# Recognition of an IrrE N-terminal-like domain by a helical minibinder

The starting design was a 78-residue minibinder that laid its first and fourth helices against the strands and loops of an IrrE N-terminal-like domain-containing protein from Bacillales. All structures and binding outcomes described here were computed, and none came from an assay.

Target sequence: MKDFIVAEVQRLIKKFKTRDPFLIAEKLGVHVVPWDFTDEVQGMYKYERKNKFIFINNNLGKVRNFVMGHELGHSVLHPKHNASFLKKNTFFPESKYERQASQFAVELLLPDECLSEYEDTHLSIYEIAEIYGVPREVAYLKKFKH

Starting binder: EKLTFEEFVDILVDGLLEIMKAEGASEEELNIIKAIRKLAKAGFTEEETIKALSGVFDPETAKKYVKMTYKNIKKFLQ

Here is the predicted structure of the unmutated complex.
């Protein structure tokens, strides 16, 4: 059986014709709340009164799409479970739910064809992941079909 | 299910307070957010809220938080 998370990501990409986690959240009716938090907080997913909220730090720079994809993963995979804040310093997931949300973001942002797109370079998968805004610590979660 | 304006403001502010407490925001900063909730639910505009809170709290901090809060409110109302 194919990985459930991979299947769900591919379904959303096909349905909305985008890998942009902010655009997907909008199309799914998720309330996205940008805010200037400190660098100790990256984002938070909340489910309240049958509505989905993602609080996202404006000051995330290169990894902002990954953090947004992670919270979007909670909204799709764990819709009724409120999620903890993402702390800086490391992206390594510490629980099953966090690993699944991180895998969702990795699969969303990092296309299967990224290896062939950069095959004429000497870049590792970790360097390629960083080009797509995926932290090296979670690149191992990507499942390639080729 | 659609949220009412009051429900949206409550969930918005509750989430902001939760995160701001976790990152160590001052009592003044938390009280600004609580006051914005009250004034927004009372129908104050962004400018009215800035004016009201600038007389009570640090004006630059109040203005910053009012602007960010009302940006999110305006998006909800679209």
């Amino acid at each position: 059986m194919k990985d459930f998370i991979v299947a769900e990501v591919q379904r959303l990409i096909k349905k909305f014709k985008t890998r942009d986690p902010f655009l997907i959240a909008e199309k799914l009716g998720v309330h996205v709340v940008p805010w200037d938090f400190t660098d100790e907080v990256q984002g938070m997913y909340k489910y309240e009164r049958k509505n989905k909220f993602i609080f996202i730090n404006n000051n995330l720079g290169k990894v902002r799409n990954f953090v947004m994809g992670h919270e979007l993963g909670h909204s799709v995979l764990h819709p009724k479970h409120n999620a903890s804040f993402l702390k800086k310093n490391t992206f390594f997931p510490e629980s099953k739910y966090e690993r699944q949300a991180s895998q969702f973001a990795v699969e969303l942002l990092l296309p299967d064809e990224c290896l062939s797109e950069y095959e004429d370079t000497h870049l590792s998968i970790y360097e390629i992941a960083e080009i797509y805004g995926v932290p090296r610590e979670v690149a191992y979660l990507k499942k390639f079909k080729h | 299910e659609k949220l009412t304006f009051e429900e949206f403001v409550d969930i918005l502010v509750d989430g902001l307070l939760e995160i701001m407490k976790a990152e160590g925001a001052s009592e003044e900063e938390l009280n600004i957010i609580k006051a914005i909730r009250k004034l927004a639910k009372a129908g104050f505009t962004e400018e009215e809220t800035i004016k009201a809170l600038s007389g009570v709290f640090d004006p630059e901090t109040a203005k910053k938080y009012v602007k960010m809060t009302y940006k999110n409110i305006k998006k909800f109302l679209q």

The binder's Leu3, Phe8 and Ile11 gathered around target Phe53. Further along helix 1, Leu16 and Ile19 covered a hydrophobic surface that included target Phe37 and Phe55, while Glu18 formed a salt bridge with target Lys46. Helices 2 and 4 converged on target Trp35, and helix 4 also hydrogen-bonded to the target backbone. Each candidate carried swaps in the binder and was compared with the running best, initially this design.

## 1. Leu3Val/Phe8Ile

Leu3, in the binder's opening loop, lay against target His31, Arg49, Asn51 and Phe53, and Phe8 in helix 1 also met Phe53. Swapping both was computed to be strongly unfavorable. No reliable bound arrangement emerged. The smaller, beta-branched side chains may have left Phe53 poorly covered, though their separate effects were unknown.

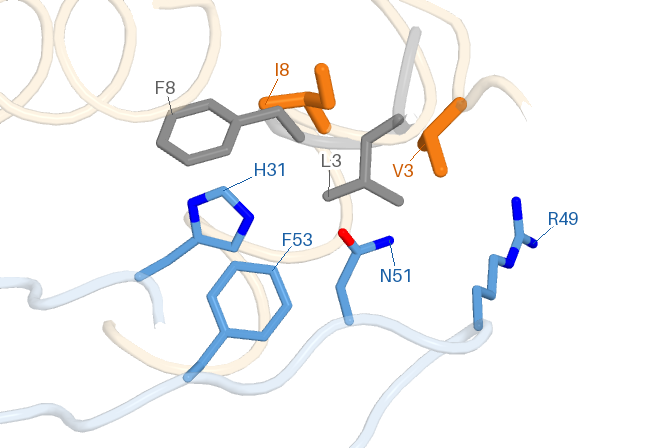
Leu3Val/Phe8Ile by target His31, Arg49, Asn51 and Phe53, with old side chains gray, new ones orange and target residues blue. Only one of the repeated predictions is pictured each time, with dashes for its possible hydrogen bonds; the text goes by what most predictions agree on, which may be fewer bonds.

## 2. Phe8Tyr/Ile11Thr

Phe8 rested on target Phe53, and its helix 1 neighbor Ile11 on target Glu48, Arg49 and Phe53. The candidate was computed to be about neutral and was set aside. Tyr8 kept the aromatic contact, while Thr11 still touched Glu48 and Phe53 and now hydrogen-bonded to Arg49. That bond may have offset the lost hydrophobic bulk and a new approach of binder Asp14 to the like-charged Glu48.

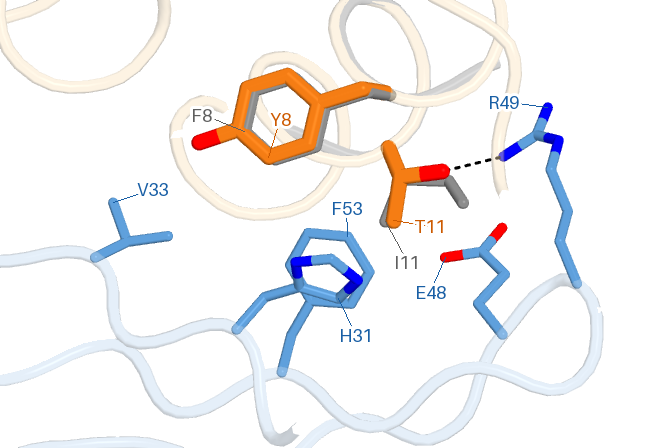
Phe8Tyr/Ile11Thr with target Glu48, Arg49 and Phe53.

## 3. Leu16Ala/Ile33Val

Leu16 reached from helix 1 to target Trp35, Phe37 and Phe55, and Ile33 in helix 2 leaned on Trp35. Shortening both was expected to reduce affinity. Ala16 reached only Trp35, which the binder's Val33 merely grazed and its Thr69 no longer met. Thinner packing over the aromatic rings probably outweighed a new hydrogen bond from binder Glu23 to the target's Val41 backbone.

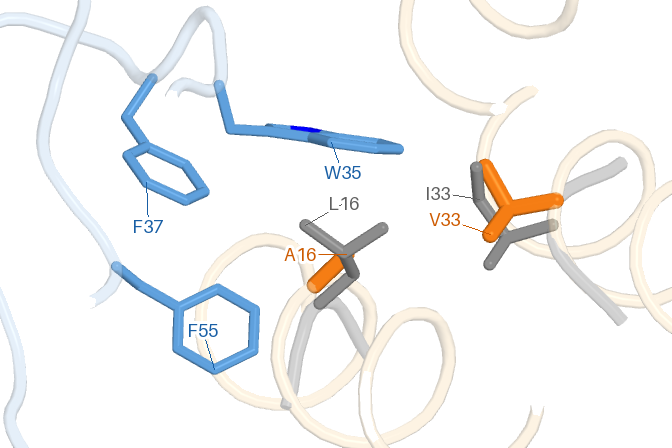
Leu16Ala/Ile33Val with target Trp35, Phe37 and Phe55.

## 4. Ile11Trp/Leu16Arg

These swaps replaced Ile11, beside target Glu48, Arg49 and Phe53, and Leu16, among target Trp35, Phe37 and Phe55. Affinity was expected to fall sharply, and the binder could not be placed with confidence. A bulky indole could have crowded the first site, or a charge could have been costly to bury in the second.

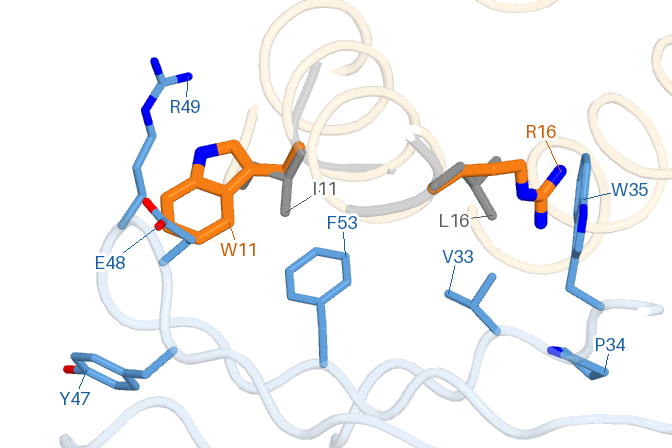
Ile11Trp/Leu16Arg laid onto the earlier design's pose, near target Trp35, Glu48, Arg49 and Phe53.

## 5. Glu7Thr/Met68Ile

Glu7 in helix 1 lay along target Arg49, and Met68 in helix 4 against target Trp35 and Asp36. The pair was computed to be highly unfavorable. Both new residues kept those partners, but binder Glu1 lost its backbone hydrogen bond to target Asn51, Ile11 left Arg49, and Asp14 neared target Glu48. Removing an acid beside Arg49 may have mattered, as may adding beta-branched residues to helices.

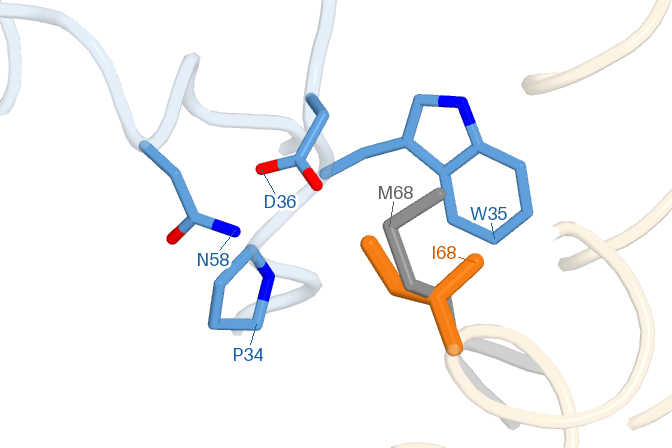
Met68Ile with target Pro34, Trp35 and Asp36.

## 6. Thr69Ala

Thr69 in helix 4 sat against target Trp35. Its swap to alanine was expected to enhance affinity, and the candidate became the running best. Ala69 touched the same ring, so the contacts alone did not explain the gain. Alanine suits a helix better than threonine and brings no hydroxyl to bury, either of which might have helped.

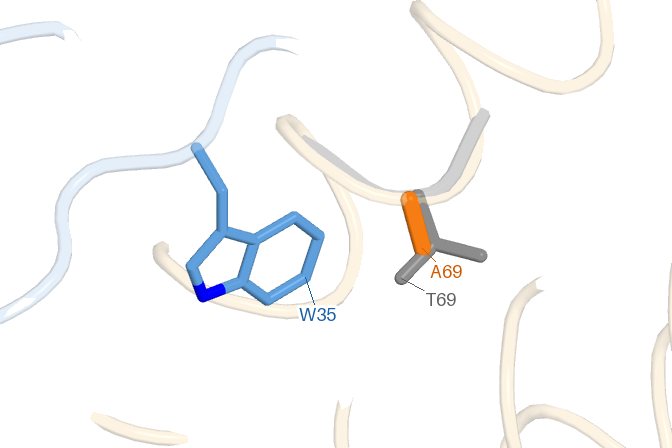
Thr69Ala beside target Trp35.

## 7. Leu16Ile

On the Ala69 background, Leu16 still spanned target Trp35, Phe37 and Phe55. Its isomer left predicted affinity essentially unchanged and was not adopted. Ile16 gave up Phe37 but held Trp35 and Phe55, suggesting that a hydrophobic side chain of this size sufficed without reaching every ring.

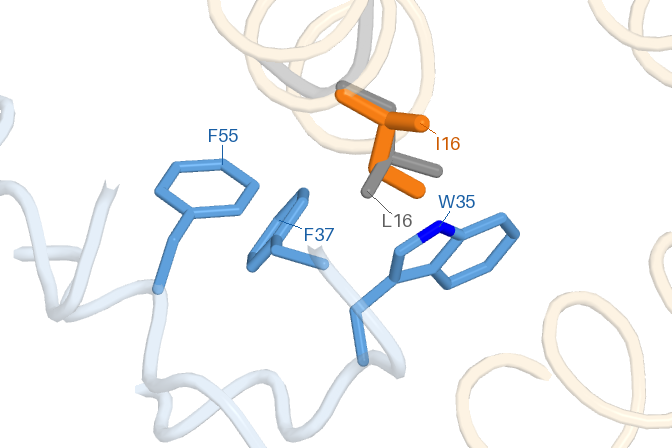
Leu16Ile with target Trp35, Phe37 and Phe55.

## 8. Leu16Glu

Here an acid replaced Leu16 on the same aromatic surface of the target. The swap was computed to be severely unfavorable. Glu16 retained only Trp35, and farther away the binder's Leu3 and Phe76 both lost target His31. A carboxylate among nonpolar rings probably gave up its water without compensation, disturbing the wider fit.

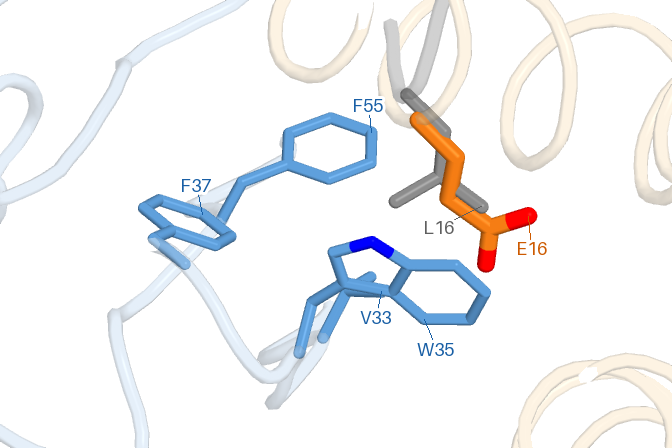
Leu16Glu with target Val33, Trp35, Phe37 and Phe55.

## 9. Tyr65Lys

Tyr65 in helix 4 was another neighbor of target Trp35. With lysine there, expected affinity hardly moved, and tyrosine stayed. Lys65 only brushed the indole, while binder Glu18 picked up packing against target Met44. The tyrosine contact thus seemed dispensable.

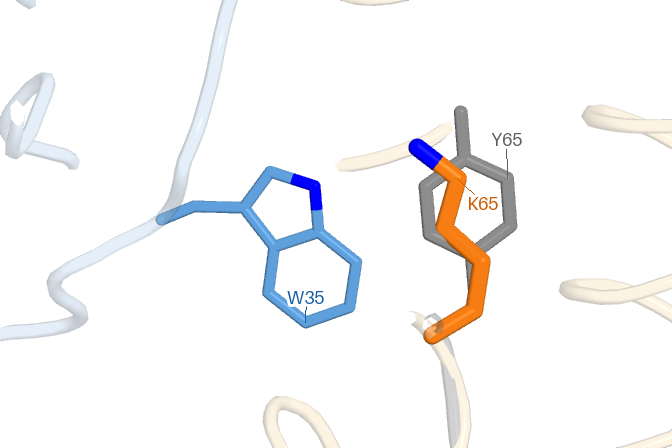
Tyr65Lys beside target Trp35.

## 10. Leu39Tyr/Met68Gln

Leu39 in helix 2 had no persistent target contact, whereas Met68 touched target Trp35 and Asp36. This candidate was computed to be favorable and became the running best, retaining Ala69. Gln68 preserved the packing and added a hydrogen bond to the Asp36 backbone, and binder Glu18 settled against target Met44. An amide can pair with exposed loop backbone far better than methionine can, which offered a plausible reason. Tyr39 stayed off the interface, but an indirect contribution could not be excluded.

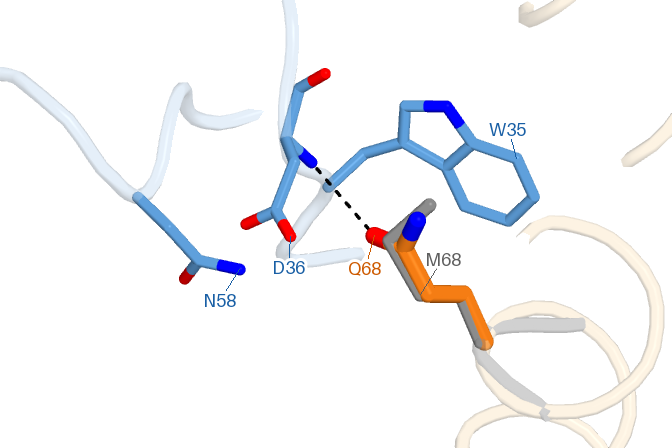
Met68Gln with target Trp35, Asp36 and Asn58.

## 11. Glu1Gln/Lys75Tyr

In the new running best, terminal Glu1 scarcely met target Asn51, and Lys75 in helix 4 hydrogen-bonded to the target's Val32 backbone. The swaps were computed to be roughly neutral and were dropped. Gln1 formed a backbone hydrogen bond to Asn51, while Tyr75 found no lasting partner. Either the changes balanced or both bonds mattered little.

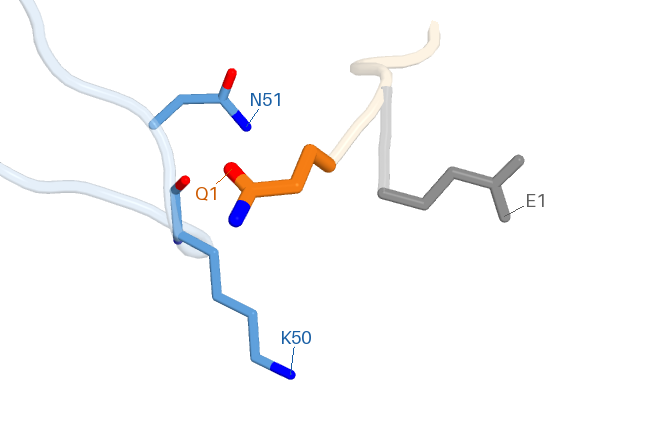
Glu1Gln near target Lys50 and Asn51.

## 12. Leu16Ile/Lys75Tyr

Leu16 contacted target Trp35, Phe37 and Phe55, and Lys75 the backbone of target Val32. No appreciable change in affinity was expected, so the running best stood. Ile16 again released Phe37, and Tyr75 only skimmed target Glu26. With no replacement bond in sight, the lysine's bond appeared to contribute little.

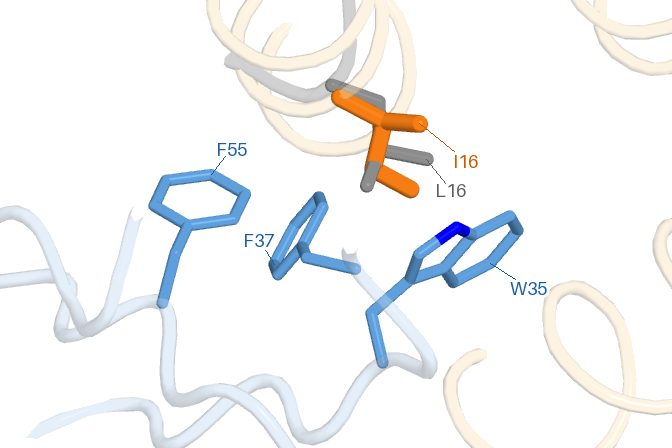
Leu16Ile against target Trp35, Phe37 and Phe55.

## 13. Leu16Ile

Leu16, on its aromatic patch, was now swapped alone in the design containing Tyr39, Gln68 and Ala69. The computed effect was negligible, and leucine was retained. Ile16 packed against target Trp35 and Phe55 as before, reinforcing the inference that either isomer could fill this site.

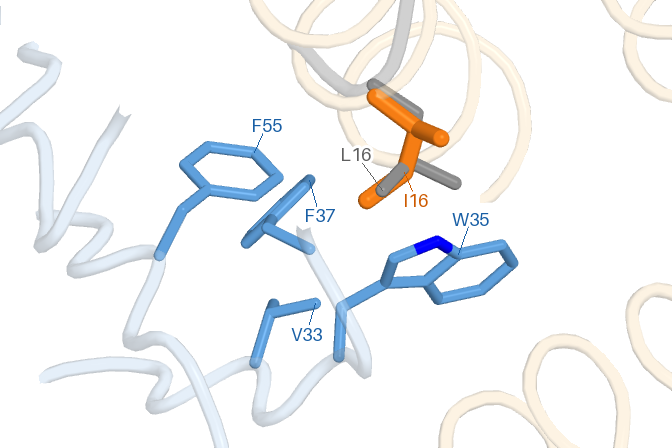
Leu16Ile with target Val33, Trp35, Phe37 and Phe55.

## 14. Met20Leu/Gln78Lys

Met20 in helix 1 made only glancing contact with target Trp35, and terminal Gln78 had no regular partner. Predicted affinity stayed level, and neither swap was kept. Leu20 packed against target Phe37 while Lys78 remained free. Extra contact with Phe37 apparently added little, just as losing it had cost Ile16 little.

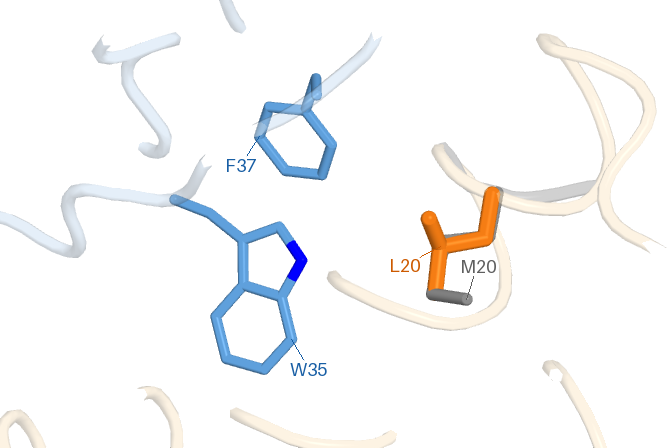
Met20Leu with target Trp35 and Phe37.

## 15. Ala22Arg

Ala22, late in helix 1, touched Phe85 in a target loop. Arginine was computed to be neither favorable nor unfavorable and was not carried forward. Arg22 still met Phe85, although binder Glu18 lost target Met44. The position probably lay near enough to solvent to accommodate a long, charged side chain.

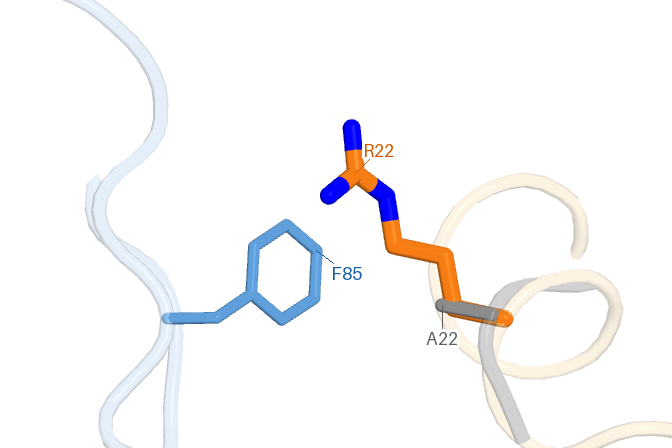
Ala22Arg beside target Phe85.

## 16. Glu1His/Leu3Asn

Glu1 lay at the fringe of target Asn51, while Leu3 nestled against target His31, Arg49, Asn51 and Phe53. Expected affinity was about the same, leaving the running best in place. Neither new residue held the target, but binder Glu7 hydrogen-bonded to Asn51, Phe8 reached His31, and Asp10 formed a salt bridge with Arg49. Helix 1 seemed to compensate for the loop. This hinted that losing Phe8 had mattered in the first candidate, without proving it.

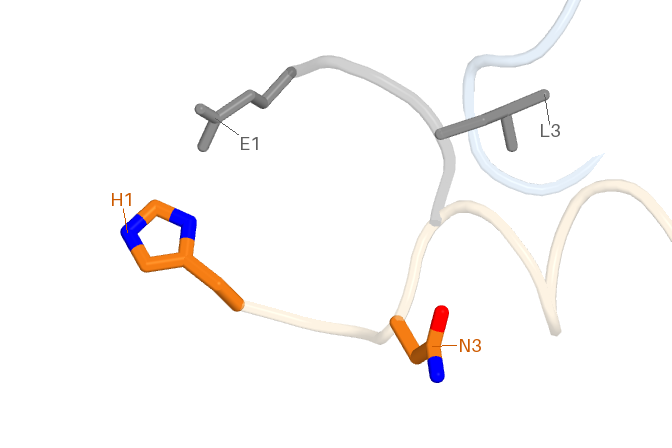
Glu1His/Leu3Asn, with the old binder laid onto the new pose and no target residue close enough to be drawn.

## 17. Glu23Gln/Ile33Gln

Glu23 in helix 1 touched target Phe37, Thr38 and Val41, hydrogen-bonding to both the side chain and backbone of Thr38. Ile33 bordered target Trp35. The candidate was computed to be near neutral and was passed over. Gln23 lost Phe37 but kept the hydrogen bonds, and Gln33 still lay against Trp35. Hydrogen bonding, more than charge, appeared to be what position 23 supplied.

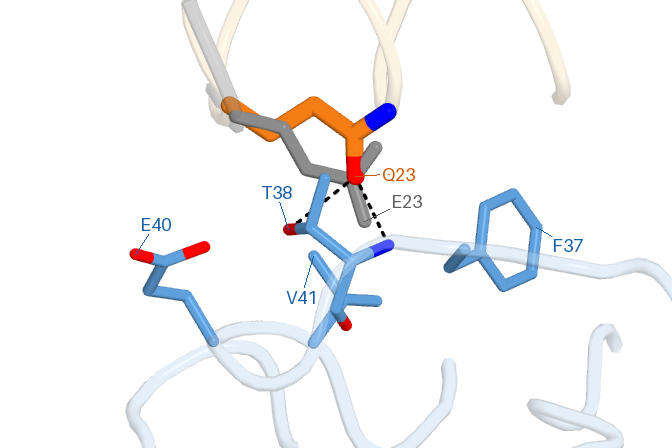
Glu23Gln with target Phe37, Thr38, Glu40 and Val41.

## 18. Glu7Tyr/Asn72Tyr

By now Glu7 formed a salt bridge with target Arg49. Asn72 in helix 4 touched target Val33 and hydrogen-bonded to the backbone of target Pro34. Together the tyrosines were expected to reduce affinity greatly. Tyr7 lay against Arg49 without the salt bridge, while Tyr72 kept the hydrogen bond and added packing on Pro34. Binder Ile11 reached target Lys46, Asp14 neared target Glu48, and Phe76 lost target His31. The missing charge pair or the added bulk at position 72 could have been responsible.

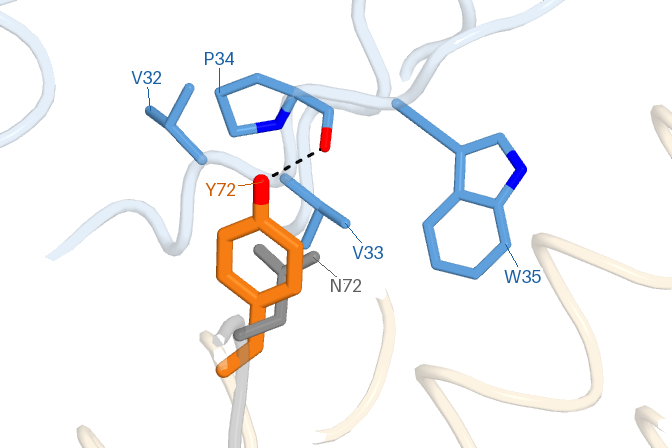
Asn72Tyr with target Val32, Val33, Pro34 and Trp35.

## The resulting design

The overall best was candidate 10, which differed from the start by Leu39Tyr/Met68Gln/Thr69Ala. Its interface was confidently modelled, and it was expected to have higher affinity than the starting design.

Final binder: EKLTFEEFVDILVDGLLEIMKAEGASEEELNIIKAIRKYAKAGFTEEETIKALSGVFDPETAKKYVKQAYKNIKKFLQ

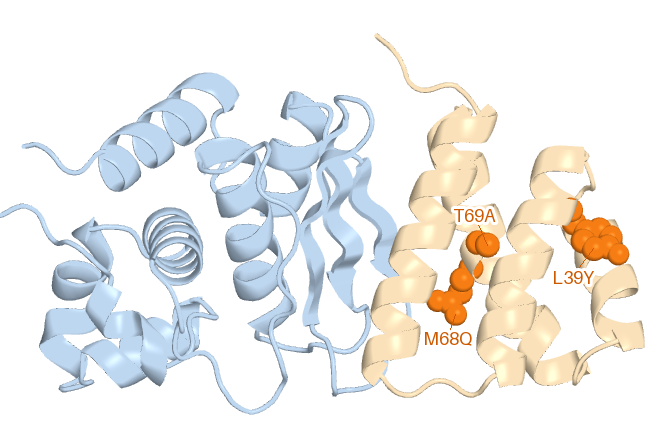
The whole final complex, with the target pale blue, the binder pale orange and the side chains that differ from the start as orange spheres.

## What the predictions favored

The predictions favored hydrophobic coverage of the target's aromatic residues. Binder position 16 called for leucine or isoleucine against target Trp35 and Phe55, alongside Ile19, which was never varied. Near target Phe53, they favored an aromatic residue at position 8 and isoleucine or threonine at 11. On helix 4 they preferred a small alanine at 69 against Trp35 and, with Tyr39 present, glutamine at 68 reaching the target's Asp36 backbone. Glutamate or glutamine at 23 served target Thr38, while positions 1, 22, 65 and 75 tolerated quite different side chains.

The clearest thing to avoid was an acid at position 16. Paired swaps also cautioned against alanine or arginine there, beta-branched residues at 3 and 8 together, isoleucine at 68, and large rings at 11 or 72. Both candidates that removed Glu7 were computed to be strongly unfavorable, so although neither isolated that swap, the predictions favored keeping an acid beside target Arg49.